Antibody Fv edits against the Ribonuclease 3 DRBM domain

The target is the DRBM domain of Ribonuclease 3 from Aromatoleum aromaticum.

Target sequence: DPKTALQELLQGRKLPLPTYVMAKVHGEAHAQEFEVVCEVNALNLRTTGRGTNRRAAEQQAAELALAQLRK

Starting Fv, with heavy (H:) and light (L:) chains each numbered sequentially: VH: QVQLQQSGAELVRPGTSVKVSCKASGYTFTNDEIQWIKQRPGQGLEWIGVIDPGDGDSDYNANFKGKATLTADKSSSIVYMQLSSLTSDDSAVYFCAREEGGDKLYLDYWGQGTTLTVSS VL: DVVMTQTPLSLPVSLGDQASISCSSSQSLYQEQLGNALHWYLQKPGQSPKLLIYKASNRASGVPDRFSGSGSGTYFTLKISRVEAEDLGVYFCSQLLIYPGTFGGGTKLEIK

Folding the sequences together gives this model.
Amino acid sequence: DPKTALQELLQGRKLPLPTYVMAKVHGEAHAQEFEVVCEVNALNLRTTGRGTNRRAAEQQAAELALAQLRK
Amino acid sequence: QVQLQQSGAELVRPGTSVKVSCKASGYTFTNDEIQWIKQRPGQGLEWIGVIDPGDGDSDYNANFKGKATLTADKSSSIVYMQLSSLTSDDSAVYFCAREEGGDKLYLDYWGQGTTLTVSS
Amino acid sequence: DVVMTQTPLSLPVSLGDQASISCSSSQSLYQEQLGNALHWYLQKPGQSPKLLIYKASNRASGVPDRFSGSGSGTYFTLKISRVEAEDLGVYFCSQLLIYPGTFGGGTKLEIK
């Protein structure tokens, strides 16, 4: 679970937990696309995820944040 | 008519677990999200987390990870919240509440609340 | 986490008075496509909260027009033009725009 992994990584580094801001919802009820921004302000890191619901978009945003932190 | 009916009050001992139910009616269960809110006596409201009953996906306040587990039974239109390793700090009224579509950002219908008392 | 600060904590009034409650947030609740994502709930004694105002200024279904909401960004106000007995209870502001979701500490409206 990318959100849990990101939380554990930040806690291990003794940094504040990420926040997830709902930015956009596109489309109609049966075909919506959600856009969420994951913010790790202590590291000036922001990633944007997309998905068919809010949690899927958050998972993608967290996965992208993890990928950046592991480079 | 949208209705969220919660299970009855619980009196339990520390260290045990409890499962609170929230039965939804009057709308398509899998179209909307269910949020869970904690209210300790004489105190404000604290967000626990949210579940999408359509796929069972859930999201939690970090303060409740490991404490609360949200599940849904589509066949009965019931959402459950299990609270584990109970302590006196868990004594509170717990509400389920609907967020239409998961994109409205407000809670238009609330259950009646379930009072949990953790007593030694 | 977004901190939501309500004032006053207690608001004693006489029936027919105007009442004003404010809520400030530690981060902006404005989003260009979603608007001002600040909501107000009323919890009457012994009851669950009920939605009063959504997205700062929109009255929920069945809410009388004596209730009005205003504000944007980080500062919001709920006003009741003529307080009636059924308006008594605790008012909460809230936001779910930024997870984790948060609530204000509440304002108790009571008859003096």

Every structure and binding outcome here is a computed prediction, and nothing has been measured in an assay.

The first variant is L:L96I, in CDR-L3. The starting design, as incumbent, has no dependable placement on the target, so Leu96 has no assignable partners. With this edit, predicted affinity decreases. The variant is also unplaced, leaving no contacts to explain why.

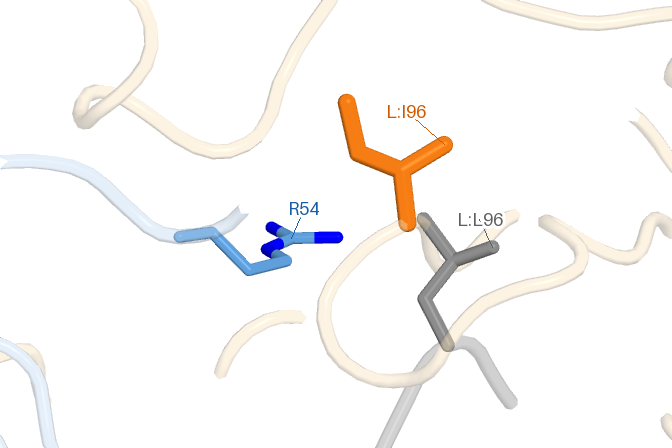
L:L96I near target Arg54, with the old side chain gray, the new one orange and target residues blue. In every panel, a dashed line is a polar contact in that particular model; a bond that most other predictions lack is treated as absent in the text.

H:S58K/H:L105T adds a positive charge to CDR-H2 and shortens a hydrophobic side chain in CDR-H3, at positions with no known contacts. The modelled complex is less tight than the incumbent's. No binding mode emerges, and the two edits cannot be judged separately.

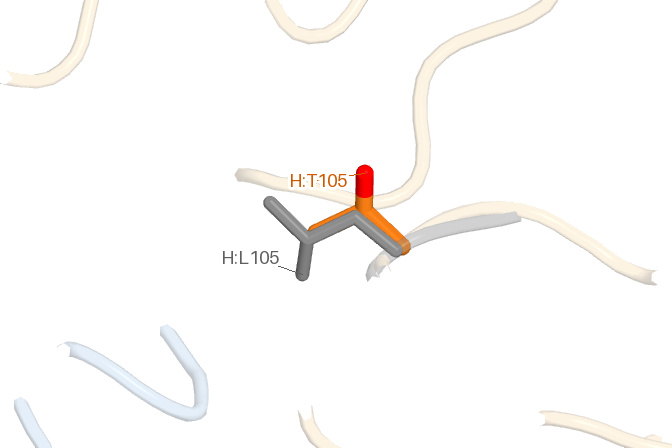
H:L105T, with the old binder overlaid on the new pose and no target residue near enough to draw.

L:L97V/L:Y99E trims one CDR-L3 side chain and swaps an aromatic ring for an acid, again without established partners. Here the pair lowers predicted binding. The pose stays uncertain, so the cause is unclear.

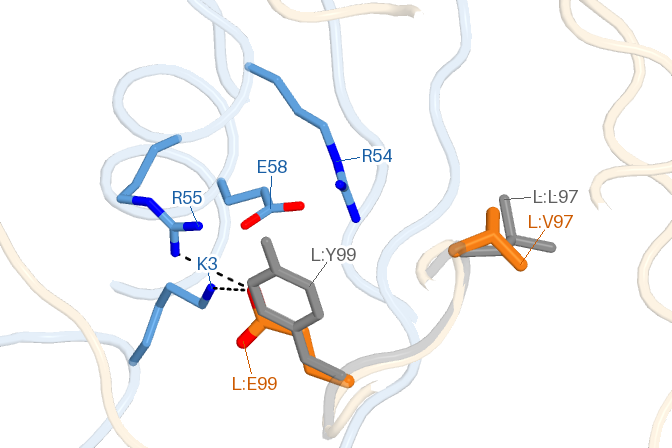
L:L97V/L:Y99E with target Lys3, Arg54, Arg55 and Glu58, the old binder overlaid on the new pose.

H:E33D/L:Q31W shortens an acid in CDR-H1 and puts a large aromatic group in CDR-L1. Neither original residue can be located against the target. The combination is expected to weaken the interaction, and the added bulk yields no reliable interface.

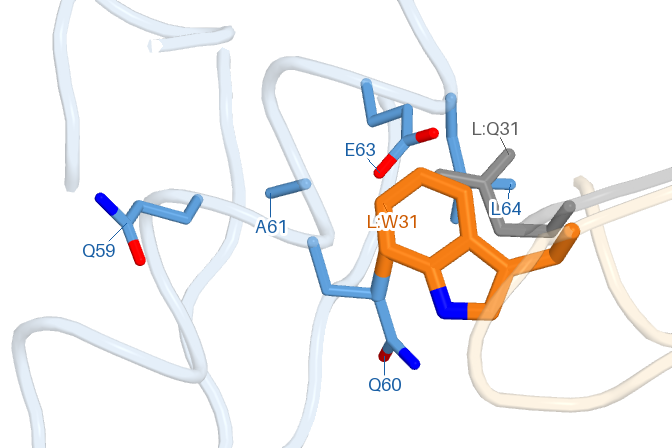
L:Q31W with target Gln59, Gln60, Glu63 and Leu64, the old binder overlaid on the new pose.

H:D57E/L:L34E lengthens a CDR-H2 acid and introduces another in CDR-L1, where the old contacts are likewise unknown. Predicted engagement with the target fades. The model still cannot settle on an orientation, and offers no structural explanation.

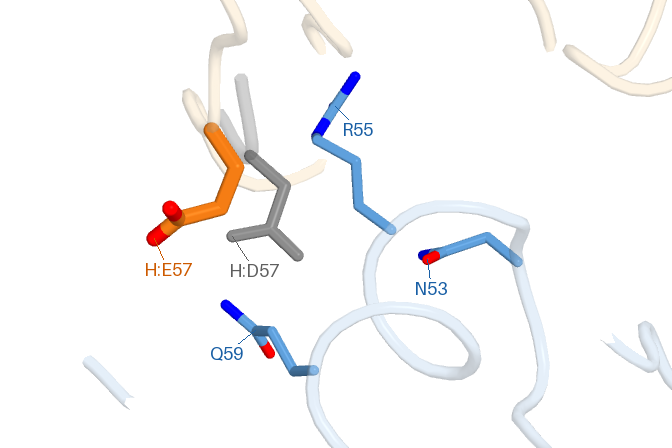
H:D57E near target Asn53, Arg55 and Gln59.

L:Y99M replaces a CDR-L3 tyrosine, which has no defined partner, with flexible methionine. In the model, the binder appears to bind far more tightly, and this variant becomes the incumbent. A credible complex now forms: L:Met99 lies against target Arg54 and makes a backbone-to-backbone hydrogen bond with target Tyr20. A slender, nonpolar side chain plausibly fits along the arginine better than a rigid ring, letting the loop reach the target's strand.

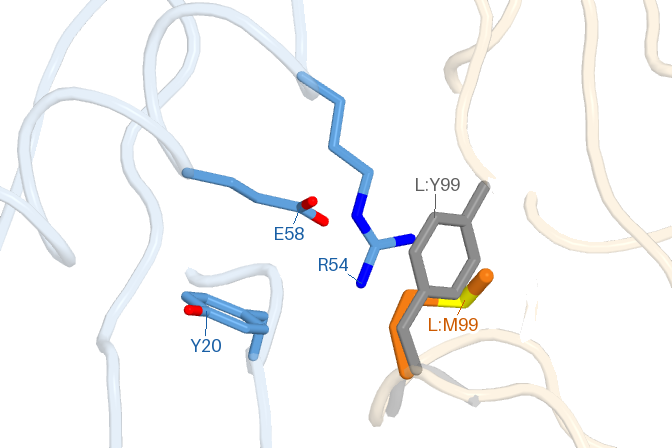
L:Y99M among target Tyr20, Arg54 and Glu58.

H:D57Q/H:D59Q neutralizes two CDR-H2 acids. H:Asp57 rests against target Arg55 and forms a salt bridge with it. H:Asp59 also touches Arg55 and pairs with target Lys3, though it sits near the like charge of target Glu58. Predicted affinity drops sharply, and the pose is no longer dependable. Losing charge complementarity with this basic patch probably outweighs any relief near Glu58, although neither acid is tested alone.

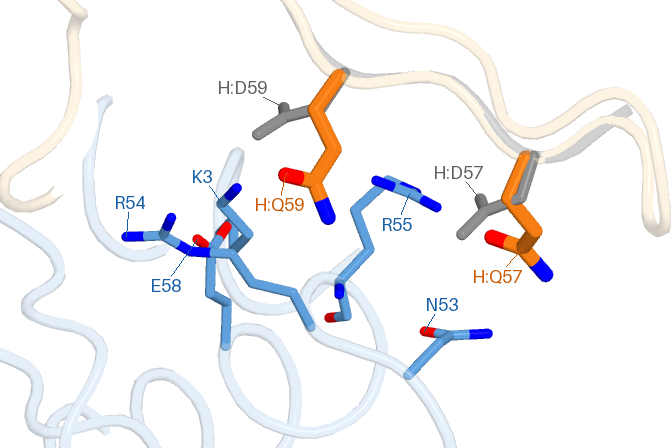
H:D57Q/H:D59Q with target Lys3, Arg54, Arg55 and Glu58, the variant overlaid on the earlier pose.

H:L105K/L:I98P changes two hydrophobic contacts: H:Leu105 against target Met22, and L:Ile98 against target Thr19 and Val21. The computed complex is far less tight than the incumbent's and has no settled geometry. Lysine brings charge to a nonpolar contact, while proline constrains the backbone beside the hydrogen bond made by L:Met99. Either could be responsible.

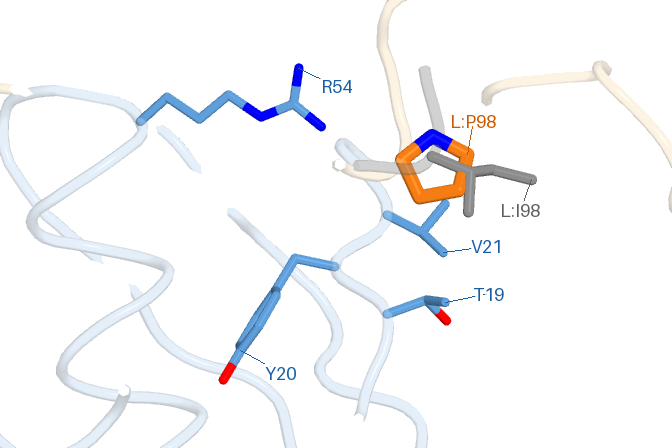
L:I98P with target Thr19, Tyr20, Val21 and Arg54, the variant overlaid on the earlier pose.

H:V50L/L:I98F enlarges two side chains while keeping them hydrophobic. H:Val50, in CDR-H2, only grazes target Arg55, and L:Ile98 covers target Thr19 and Val21. Here the edits greatly lower predicted binding, and the placement becomes unreliable. One or both sites may have little room for a larger or differently shaped group.

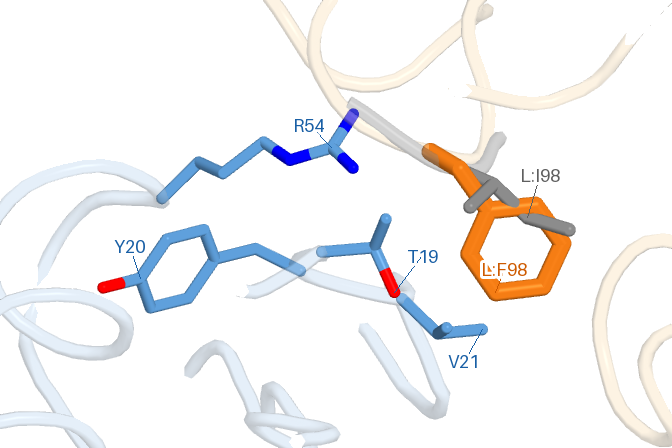
L:I98F with target Thr19, Tyr20, Val21 and Arg54, the variant overlaid on the earlier pose.

L:Q31R/L:L97H alters both CDR-L1 and CDR-L3. L:Gln31 brushes target Val21, Met22 and Ala23. L:Leu97 leans on target Met22, pairs with its backbone, and hydrogen-bonds to target Arg54 through its own backbone. The pair is predicted to weaken the interaction severely, with no trustworthy pose left. A polar ring may suit Met22 poorly, but the arginine could also be to blame.

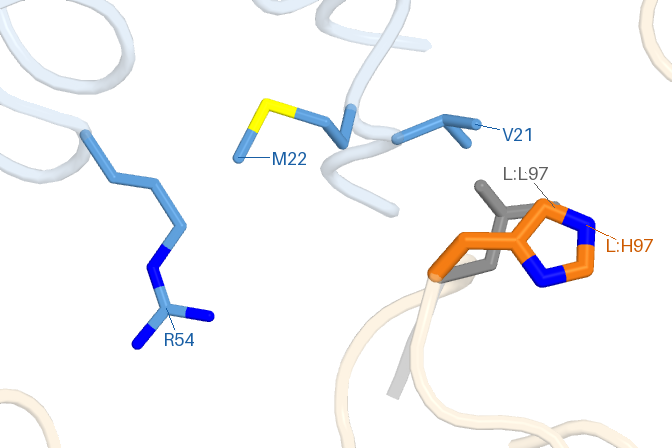
L:L97H near target Val21, Met22 and Arg54.

H:D103N/H:L105Y edits CDR-H3, where H:Asp103 lies against target Val25 and Phe34 and hydrogen-bonds to target Gln32, and H:Leu105 meets target Met22. Modelled engagement fades markedly, and the complex loses its definition. Asparagine keeps the size of aspartate and can still hydrogen-bond, so crowding by tyrosine is a reasonable but untested suspect.

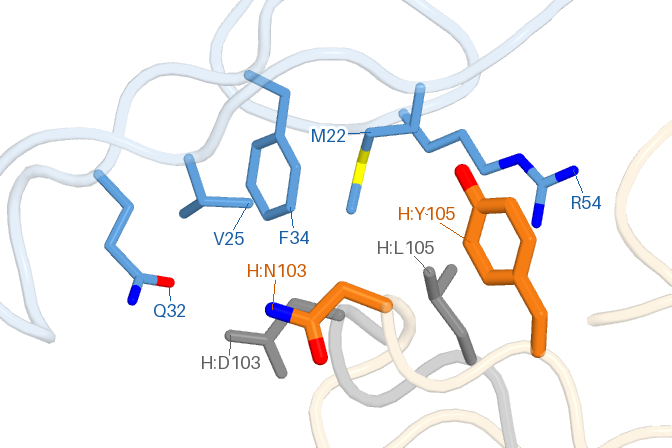
H:D103N/H:L105Y with target Met22, Val25, Gln32, Phe34 and Arg54.

L:I98N puts a polar amide in place of the isoleucine that rests on target Thr19 and Val21. The binder appears far weaker in the prediction and can no longer be placed with confidence. As a lone edit, this shows that position 98 matters. Isoleucine probably supplies both nonpolar contact and a beta-branched shape that favors an extended backbone, and asparagine offers neither.

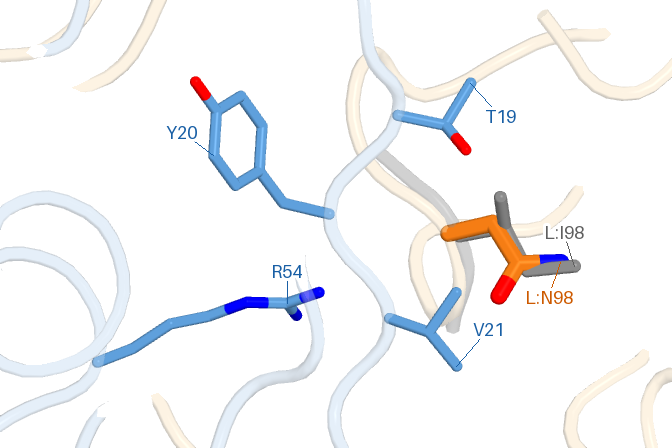
L:I98N near target Thr19, Tyr20, Val21 and Arg54.

H:D55N/L:Q33N removes a charge from CDR-H2, where H:Asp55 skims target Asn53, and shortens L:Gln33 in CDR-L1, which rests against target Lys24. Predicted affinity increases, and the variant takes over as incumbent. H:Asn55 still skims Asn53, while L:Asn33 only lightly touches target Ala23 and Lys24. H:Asp57 also loses its contact and salt bridge with target Arg55. These changes do not explain the gain, but they suggest that this particular salt bridge is dispensable.

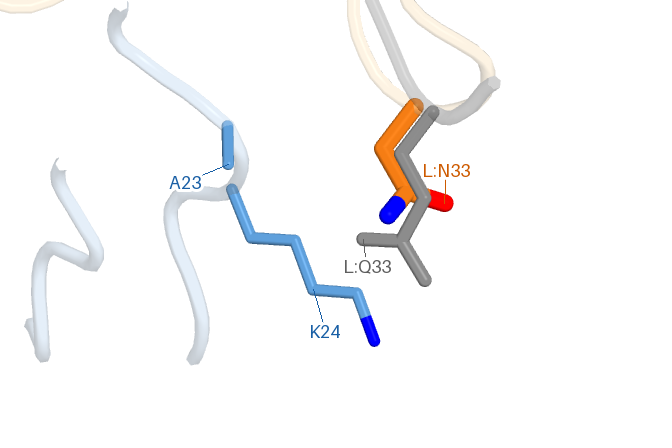
L:Q33N beside target Ala23 and Lys24.

H:V50Y/L:M99Q places a large ring where H:Val50 just reaches target Arg55, and an amide where L:Met99 lies on target Arg54 and pairs with the backbone of target Tyr20. The modelled complex is much less tight than the incumbent's, and its orientation is uncertain. Glutamine is about as long as methionine but more polar, so it may pack less well. Tyrosine may separately crowd Arg55.

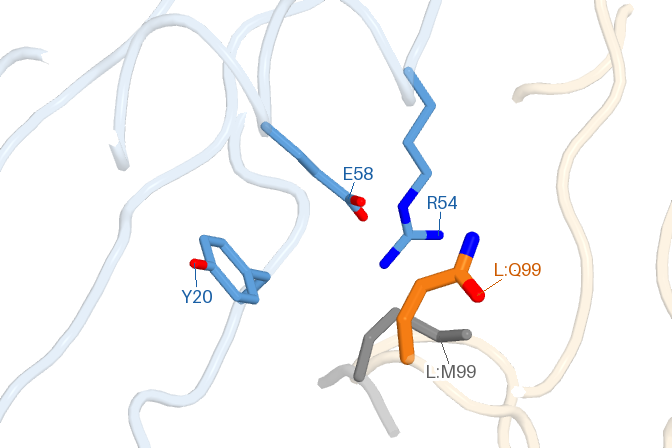
L:M99Q near target Tyr20, Arg54 and Glu58.

H:L105K/L:L97K replaces two leucines that both touch target Met22, with L:Leu97 also making backbone hydrogen bonds to Met22 and target Arg54. Here the edits lower predicted binding steeply, and no reliable arrangement remains. Positive charges around a methionine, close to an arginine, probably pay a desolvation and repulsion cost.

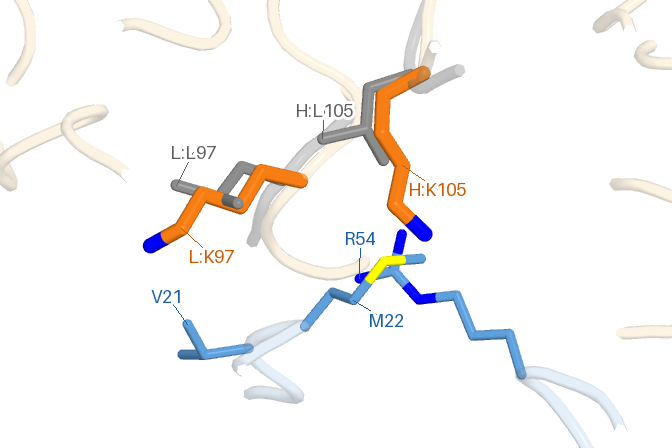
H:L105K/L:L97K with target Val21, Met22 and Arg54, the variant overlaid on the earlier pose.

L:N33A/L:L97Y trims the asparagine that grazes target Ala23 and Lys24, and enlarges the leucine that engages target Met22 and Arg54. The pair is expected to weaken the interaction greatly. Yet the pose survives: L:Tyr97 keeps the backbone hydrogen bonds and touches target Val21 as well as Met22, while L:Gln31 gains a hydrogen bond to the Ala23 backbone. L:Ala33 has no steady contact. The contacts hardly account for so large a drop, and added ones evidently need not improve a design.

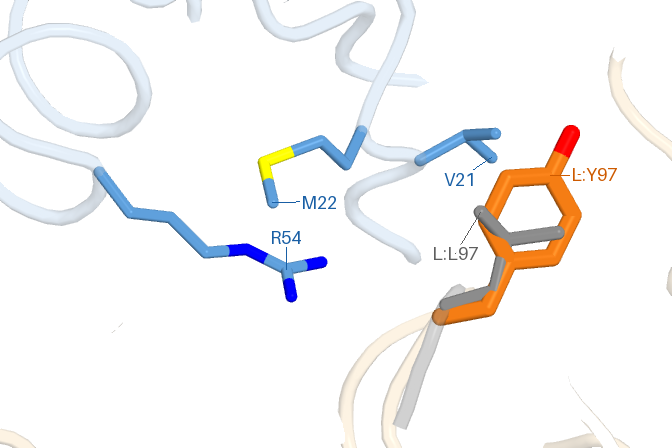
L:L97Y against target Val21, Met22 and Arg54.

L:L97T/L:I98P changes adjacent CDR-L3 residues, the leucine paired with target Met22 and the isoleucine lying on target Thr19 and Val21. Computed engagement falls away sharply, along with any dependable pose. Threonine offers less nonpolar surface, and proline may distort the stretch that pairs with the target's strand. Their effects remain entangled.

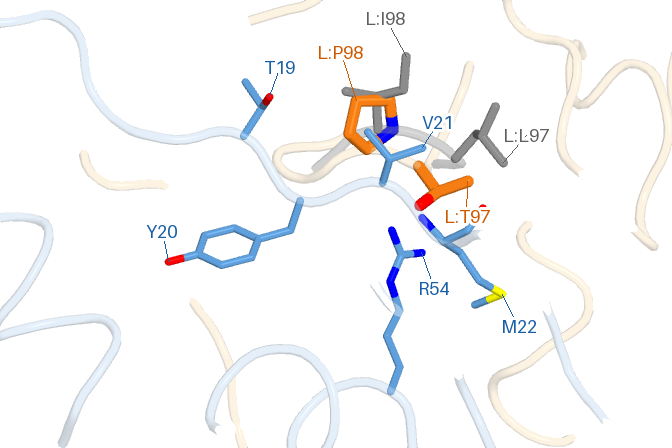
L:L97T/L:I98P with target Thr19, Tyr20, Val21, Met22 and Arg54, the variant overlaid on the earlier pose.

H:E33P/H:D103K removes the CDR-H1 glutamate that forms a salt bridge with target Arg55. It also reverses the charge of H:Asp103, which touches target Val25 and Phe34 and hydrogen-bonds to target Gln32. The binder appears to bind more tightly in the model, making this variant the incumbent. H:Pro33 only brushes Arg55, and H:Lys103 lies across Val25, Gln32 and Phe34 without the old hydrogen bond. H:Asp57 regains contact with Arg55, and framework H:Lys65 gains a hydrogen bond to target Thr4. Lysine's long aliphatic stem may suit this largely nonpolar patch, and proline may steady its loop, but neither can be credited alone.

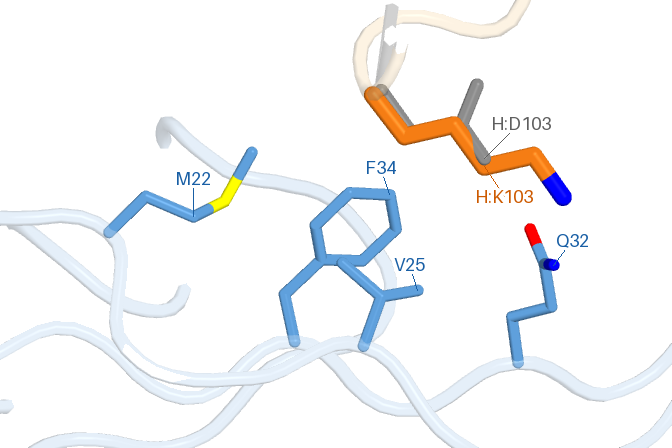
H:D103K among target Met22, Val25, Gln32 and Phe34.

The best design overall carries L:Y99M, H:D55N/L:Q33N and H:E33P/H:D103K. It has a confidently modelled interface and is predicted to bind far better than the start.

Final sequence: VH: QVQLQQSGAELVRPGTSVKVSCKASGYTFTNDPIQWIKQRPGQGLEWIGVIDPGNGDSDYNANFKGKATLTADKSSSIVYMQLSSLTSDDSAVYFCAREEGGKKLYLDYWGQGTTLTVSS VL: DVVMTQTPLSLPVSLGDQASISCSSSQSLYQENLGNALHWYLQKPGQSPKLLIYKASNRASGVPDRFSGSGSGTYFTLKISRVEAEDLGVYFCSQLLIMPGTFGGGTKLEIK

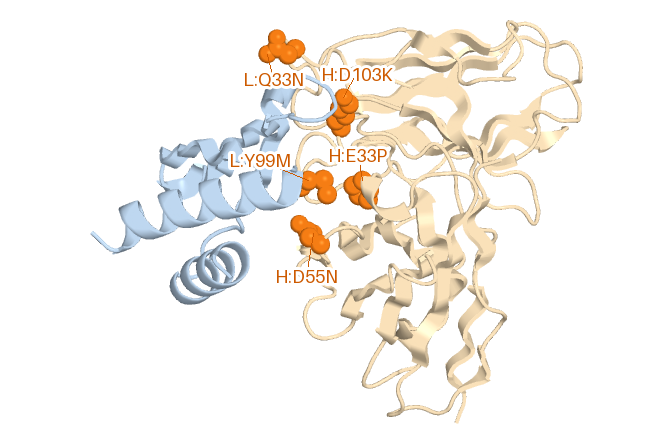
The whole final complex, with the target pale blue, the binder pale orange and side chains that differ from the start as orange spheres.

The predictions favor a binder whose CDR-L3 runs along the target's Thr19 to Met22 strand. L:Leu97 and L:Met99 pair with the backbones of target Met22 and Tyr20, while the backbones of L:Leu96 and L:Leu97 hold target Arg54. The clearest preferences, each from a lone edit, are flexible methionine over tyrosine at L:99 and branched, nonpolar isoleucine over asparagine at L:98. Leucine is the best-supported choice at L:97 and H:105, though the alternatives all come with other edits. H:Leu105 and L:Leu34 give target Met22 nonpolar neighbors, and the amide of L:Gln31 reaches the target's Ala23 backbone.

On the helical side, the predictions favor acids facing the target's basic residues, with H:Asp52 pairing with Arg55 and H:Asp59 with Lys3. Small H:Val50 and H:Asp57 flank Arg55, and H:Lys65 meets target Thr4 and Gln7. Not every salt bridge is needed, since improved variants give up those from H:33 and H:57. Over target Val25, Gln32 and Phe34, a long lysine at H:103 is well accommodated.

The changes to avoid, on this computed evidence, are polar residues or proline at L:98, lysines around target Met22, and neutralizing H:Asp57 and H:Asp59 together. Extra bulk at H:50, H:105, L:97 or L:98 is also disfavored, with the caution that it is only ever tried alongside another edit.